# Nanobody mutants against an archaeal HicB-like antitoxin

The target is an archaeal protein containing a HicB-like antitoxin domain, from a toxin-antitoxin system.

Target sequence: MELQLTAVLRKEDVGGYSSVCPELEVASQGETVDEAIENLKEATELYLEGAKELGVLNEKLSEAGIEIKEGCVRKSPVLTTPIHAVMPA

Starting nanobody, numbered sequentially along the chain: QVQLVESGGGLVQAGGSLRLSCAASGSSRVQFNMGWYRQAPGKQRDFLAVILIDGSTNYADSVKGRFTISRDNAKNTAYLQMNSLKVEDTAVYYCAASASLNLDVPYWGQGTQVTVSS

All structures and binding outcomes here are computed predictions, with nothing measured at the bench.

1. Problem: The starting nanobody is the incumbent. How does V30F, in its CDR1, affect predicted binding?

Solution: Predicted binding is greatly reduced. The binder's Val30 rests against Glu42, Ala43 and Leu46 on a target helix, whereas the phenylalanine mutant cannot be placed reliably on the target. A rigid aromatic ring probably fits poorly where the compact valine sits.

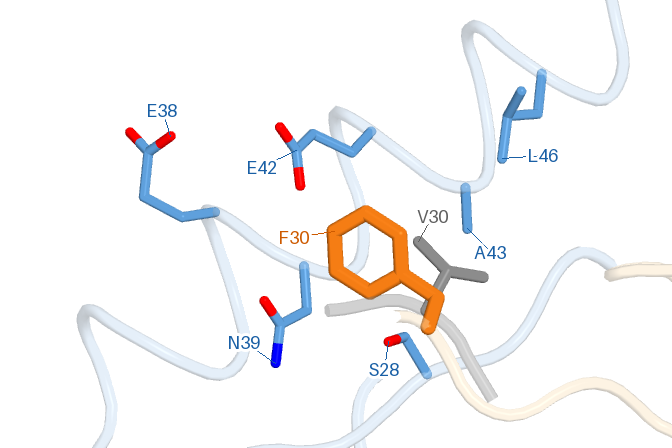
V30F near target Glu42, Ala43 and Leu46, with the old side chain gray, the new one orange and target residues blue. These views use one predicted model apiece and draw its polar contacts as dashes; the text follows the consensus of the predictions, so the two can differ.

2. Problem: How does the CDR3 double mutant S100R/L101I compare with the incumbent?

Solution: It ranks lower. The binder's Ser100 lies against target Tyr47, while its Leu101 touches target Ala27 and forms a backbone hydrogen bond with Glu25 on a target strand. The mutant has no dependable pose. A long, charged arginine or the branching of isoleucine near the backbone could disturb this pairing, but their effects cannot be separated.

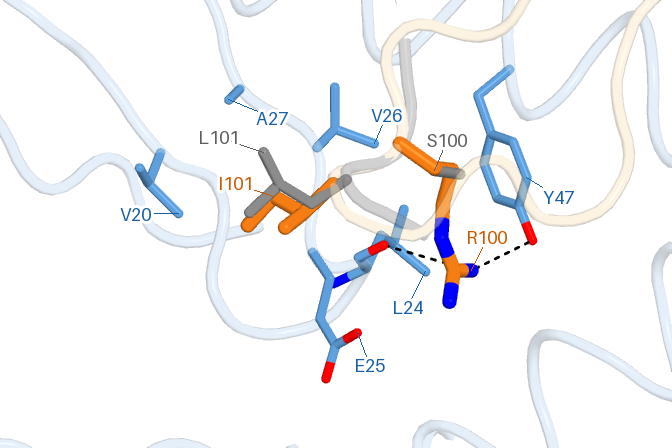
S100R/L101I near target Glu25, Ala27 and Tyr47.

3. Problem: What does V105T, in CDR3, do to predicted affinity?

Solution: Predicted affinity falls. The binder's Val105 nestles among target Tyr47, Gly50, Ala51 and Lys60, and with threonine the binding arrangement becomes uncertain. The two side chains have nearly the same shape, so the likely cost is putting a hydroxyl into a largely nonpolar patch.

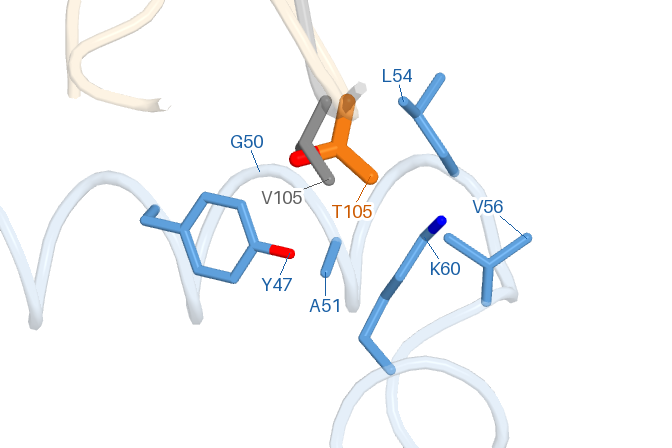
V105T near target Tyr47, Gly50, Ala51 and Lys60.

4. Problem: V30D/D104W alters both CDR1 and CDR3. Is this mutant more or less likely to bind?

Solution: By the model, it is far less likely to bind, and no convincing complex emerges. Aspartate at binder position 30 would bring a negative charge to a spot beside target Glu42 and Leu46. Tryptophan replaces the binder's Asp104, which hydrogen-bonds to target Tyr47 and forms a salt bridge with Lys60. Either change could account for the loss.

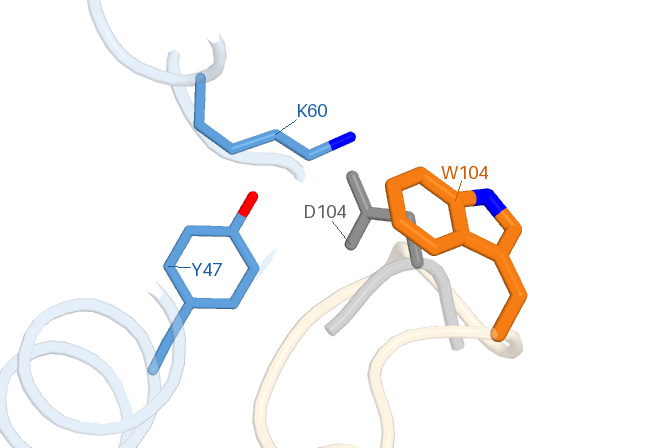
D104W near target Tyr47 and Lys60, with the mutant overlaid on the incumbent's pose.

5. Problem: Where does I53N/Y107I, which changes CDR2 and CDR3, rank?

Solution: It ranks below the incumbent, and its position on the target is unresolved. The binder's Ile53 covers target Ala27 and Ser28, a contact that polar asparagine may make less well. The binder's Tyr107 hydrogen-bonds to the backbone of target Leu46, and isoleucine has no side-chain group to do that. Neither mutation can be singled out.

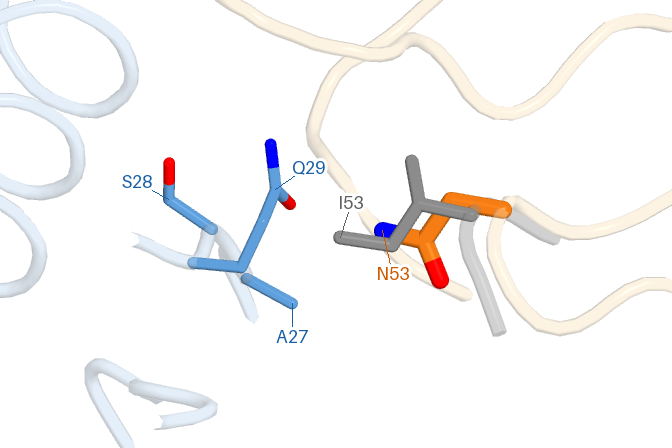
I53N near target Ala27, Ser28 and Gln29.

6. Problem: What happens with V30Y/I53L, in CDR1 and CDR2?

Solution: Predicted binding is reduced, and the mutant lacks a trustworthy pose. Tyrosine puts a ring where the binder's Val30 meets target Glu42, Ala43 and Leu46, so it may share the difficulty seen with phenylalanine. Leucine keeps position 53 nonpolar, but its different branching could also alter the fit against target Ala27 and Ser28.

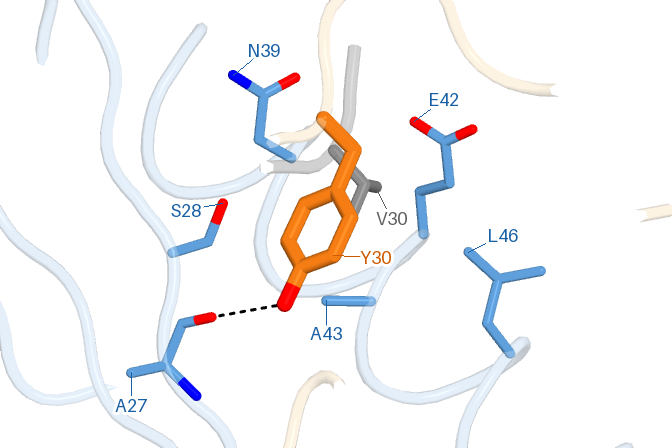
V30Y near target Glu42, Ala43 and Leu46.

7. Problem: How does S100F, in CDR3, fare by itself?

Solution: Predicted affinity falls sharply. The binder's Ser100 touches target Tyr47, and one might expect phenylalanine to stack on that ring, yet the mutant finds no reliable placement. A large, wholly nonpolar side chain may be ill suited to a site that also borders the target's acidic Glu25.

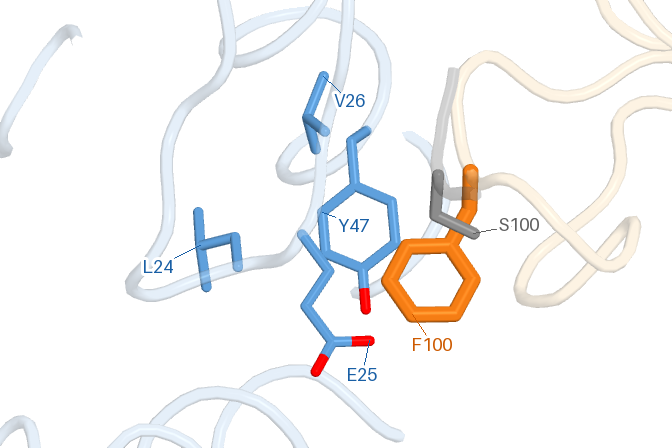
S100F near target Leu24, Glu25, Val26 and Tyr47.

8. Problem: How does the CDR3 pair D104L/Y107A compare with the incumbent?

Solution: It ranks much lower, with no well-defined complex. Leucine cannot reproduce the bonds from the binder's Asp104 to target Tyr47 and Lys60, and alanine gives up the ring and hydroxyl with which Tyr107 reaches target Leu46. Losing these polar links together is a plausible cause, though the share of each is unknown.

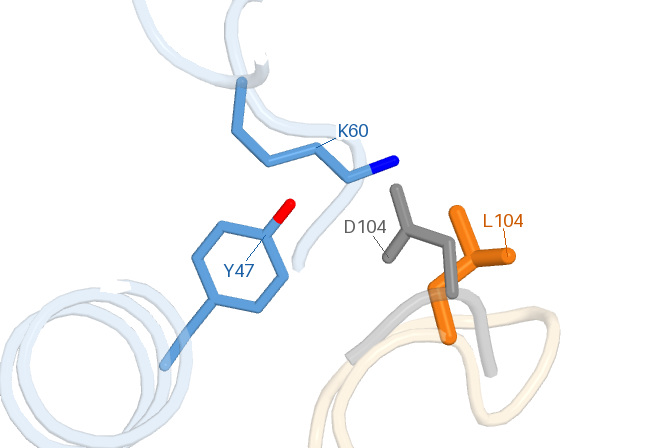
D104L near target Tyr47 and Lys60.

9. Problem: What is the effect of A99V, in CDR3?

Solution: Predicted binding is improved. The binder's Ala99 touches target Ala43 and makes a backbone hydrogen bond with Ala27. Valine keeps both and also reaches target Val26 and Tyr47. Its two extra methyl groups appear to fill nonpolar space between the target's strand and helix, and valine is well suited to a strand-like backbone. The A99V mutant becomes the incumbent.

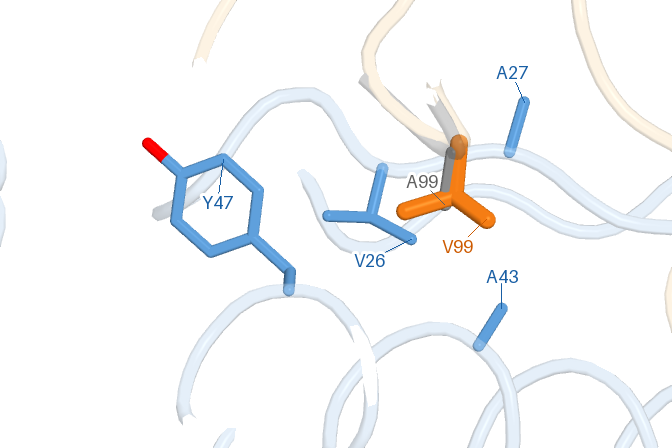
A99V near target Val26, Ala27, Ala43 and Tyr47.

10. Problem: With Val99 in place, what does D104H do in CDR3?

Solution: The mutant is much less likely to bind, by the model, and its pose is unreliable. Histidine can form hydrogen bonds, but it lacks the negative charge that pairs the binder's Asp104 with target Lys60, and its ring may meet Tyr47 differently. As the only mutation here, it suggests that being polar is not enough at this position.

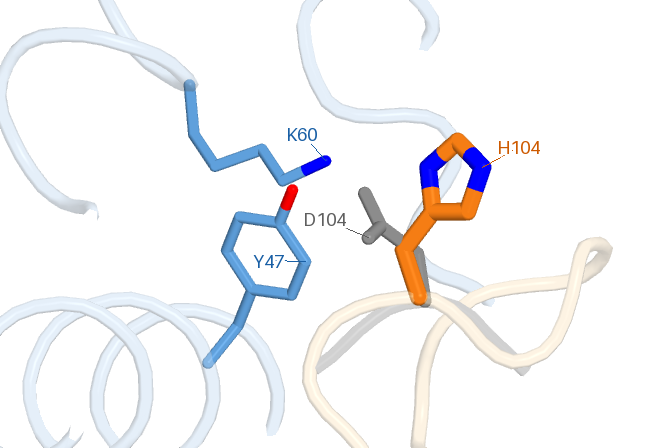
D104H near target Tyr47 and Lys60.

11. Problem: How does predicted binding respond to R29N, in CDR1?

Solution: It is essentially unchanged. In the incumbent, the binder's Arg29 lies along target Glu42 and forms a salt bridge with it, while the shorter asparagine only grazes Asn39 and Glu42. This salt bridge seems to add little, perhaps because water competes for both charges. The incumbent keeps Arg29.

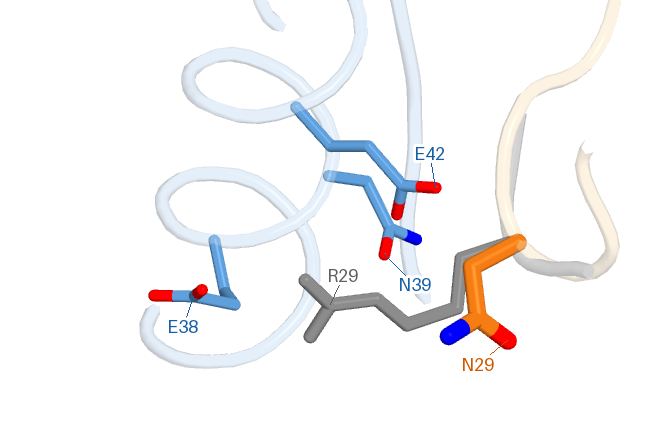
R29N near target Glu38, Asn39 and Glu42.

12. Problem: Does V30L/S100H, in CDR1 and CDR3, raise or lower predicted affinity?

Solution: Predicted affinity rises. The binder's Leu30 keeps valine's contacts with target Glu42, Ala43 and Leu46 and extends to Asn39. His100 still touches target Tyr47, as serine does, and adds contact with Glu25 and a hydrogen bond to the backbone of Leu24, a bond that phenylalanine's side chain cannot make. Elsewhere, the binder's Ile53 shifts from target Ser28 to Gln29, and its Leu101 and Tyr107 settle against target Glu25 and Leu46, respectively. The binder's Ser27 loses its hydrogen bond to target Glu42, and Val105 loses contact with target Lys60. The gain belongs to the pair, since neither mutation is tested alone, and both join Val99 in the new incumbent.

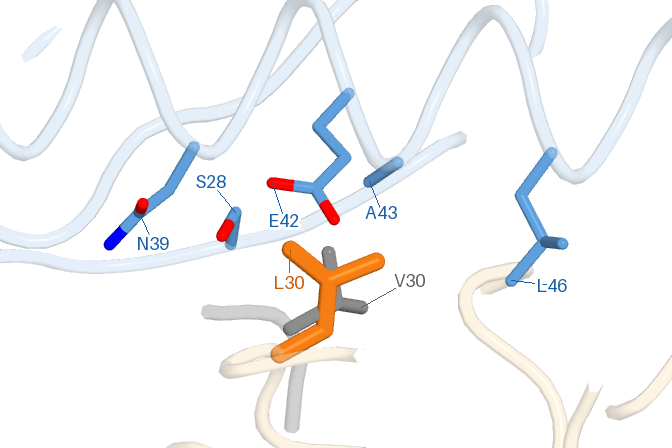
V30L near target Asn39, Glu42, Ala43 and Leu46.

13. Problem: How does D104R, in CDR3, rank against this incumbent?

Solution: It ranks far lower, and no credible pose is found. Arginine reverses the charge of the binder's Asp104, which would turn attraction to target Lys60 into repulsion and probably upset the hydrogen bond to Tyr47. Together with the histidine result, this points to a need for the short acidic side chain.

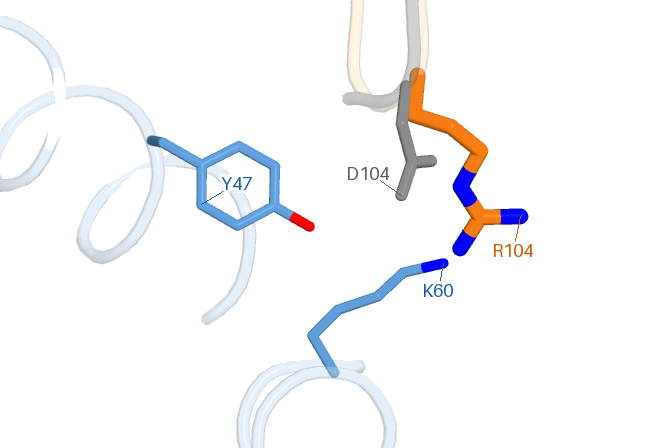
D104R near target Tyr47 and Lys60, with the mutant overlaid on the incumbent's pose.

14. Problem: What follows from L30Y, in CDR1?

Solution: Predicted binding is reduced. The binder's Tyr30 still lies against target Glu42, Ala43 and Leu46, but misses the Asn39 contact that leucine makes. The binder's Ile53 also parts from target Gln29. The ring can evidently be accommodated in this design, though it seems to fit less well than a branched aliphatic side chain.

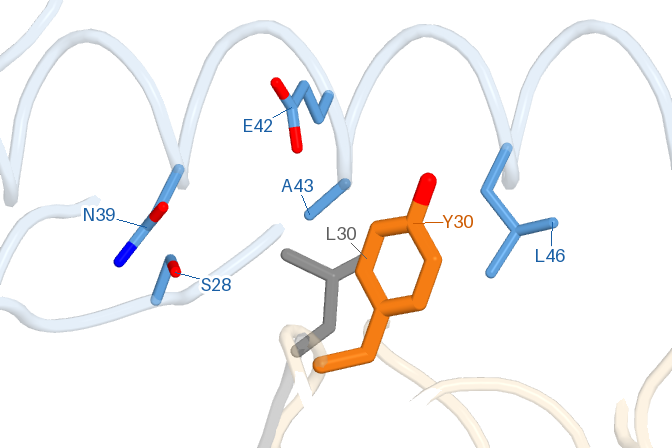
L30Y near target Asn39, Glu42, Ala43 and Leu46.

15. Problem: How does R29Y/Y107G, in CDR1 and CDR3, perform?

Solution: Predicted affinity drops steeply, and the complex is left ill defined. In the incumbent, the binder's Arg29 bonds to target Asn39 and Glu42, and its Tyr107 rests on target Leu46. Glycine removes that ring and may loosen the loop. The earlier tolerance of R29N makes Y107G the likelier cause, but a bulky tyrosine at position 29 could also contribute.

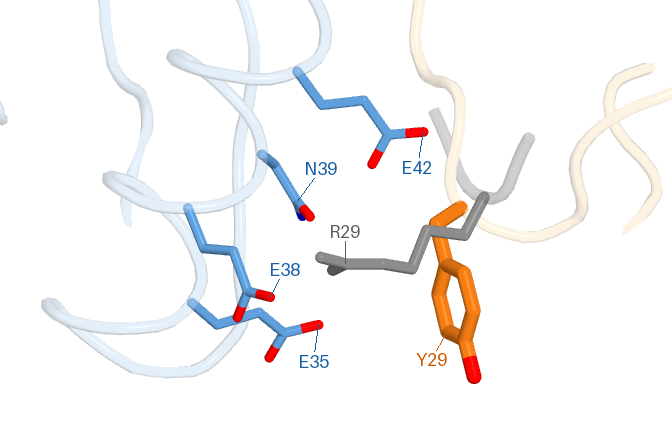
R29Y near target Asn39 and Glu42, with the mutant overlaid on the incumbent's pose.

16. Problem: How do the CDR1 mutations S28T/L30M affect the chance of binding?

Solution: The model makes this mutant less likely to bind. The binder's Ser28 only brushes target Glu42, and threonine makes no consistent contact. Met30 retains target Glu42, Ala43 and Leu46 but, like tyrosine, loses Asn39. Unbranched methionine may fill the site less snugly than leucine, although an effect of threonine on the loop cannot be excluded.

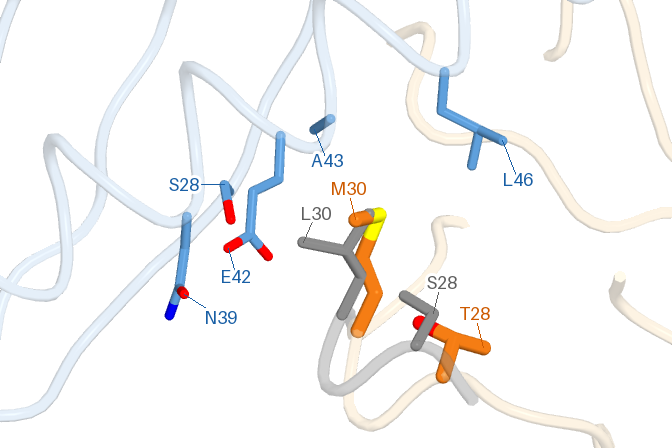
S28T/L30M near target Asn39, Glu42, Ala43 and Leu46.

17. Problem: What does L101P, in CDR3, do to predicted binding?

Solution: It is greatly reduced. The binder's Leu101 touches target Glu25 and Ala27 and pairs with the backbone of Glu25, while proline hardly reaches that residue. Lacking a backbone NH and restricted in shape, proline probably breaks the strand pairing. The neighbouring hydrogen bonds from binder His100 to target Leu24 and binder Asn102 to target Glu25 vanish too, as does the contact of Ile53 with target Gln29. Contacts regained from binder Val2 to target Leu46 and binder Ser27 to target Glu42 do not compensate.

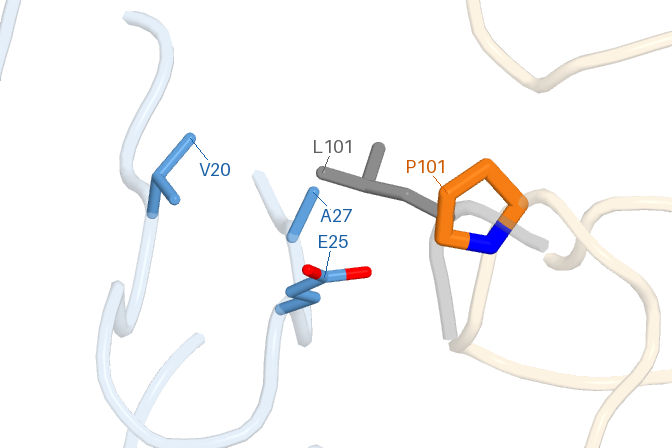
L101P near target Val20, Glu25 and Ala27.

The best design overall is V30L/A99V/S100H, which ranks far above the starting nanobody and has a moderately confident predicted interface.

Final sequence: QVQLVESGGGLVQAGGSLRLSCAASGSSRLQFNMGWYRQAPGKQRDFLAVILIDGSTNYADSVKGRFTISRDNAKNTAYLQMNSLKVEDTAVYYCAASVHLNLDVPYWGQGTQVTVSS

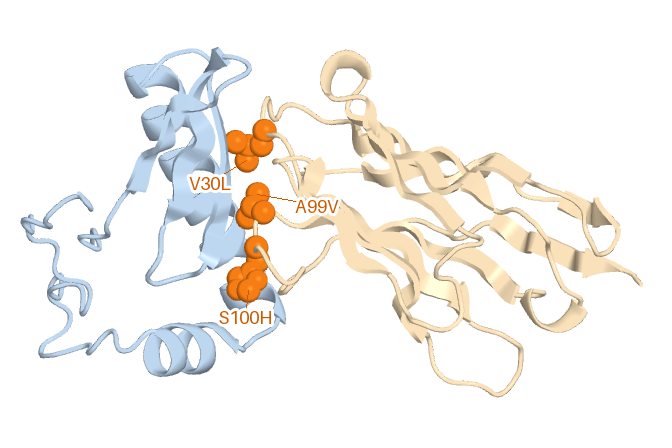
The final complex, with the target pale blue, the binder pale orange and side chains that differ from the start as orange spheres.

Against this target, the predictions favor a CDR3 that pairs with the strand at Glu25 to Ala27 through binder positions 99 and 101. Valine at 99 is the one individually demonstrated gain, reaching target Val26, Ala43 and Tyr47. Histidine at 100 offers a ring that can also hydrogen-bond, and leucine at 101 preserves the backbone pairing. Phenylalanine at 100 and proline at 101 are best avoided.

Along the target's helix, the predictions favor a branched aliphatic side chain at binder position 30, with leucine in the best design, over an aromatic ring. They favor nonpolar valine over threonine at 105. Keeping Ile53 against the strand and Tyr107 against target Leu46 is prudent, although both are changed only alongside other mutations.

Of the binder's charges, Asp104 appears to matter most, linking target Tyr47 and Lys60, and every mutant that replaces it ranks far lower. Arg29 can give way to asparagine with little predicted effect. The predictions thus favor modest, well-fitted additions around an intact strand pairing, with the acidic side chain at 104 left in place.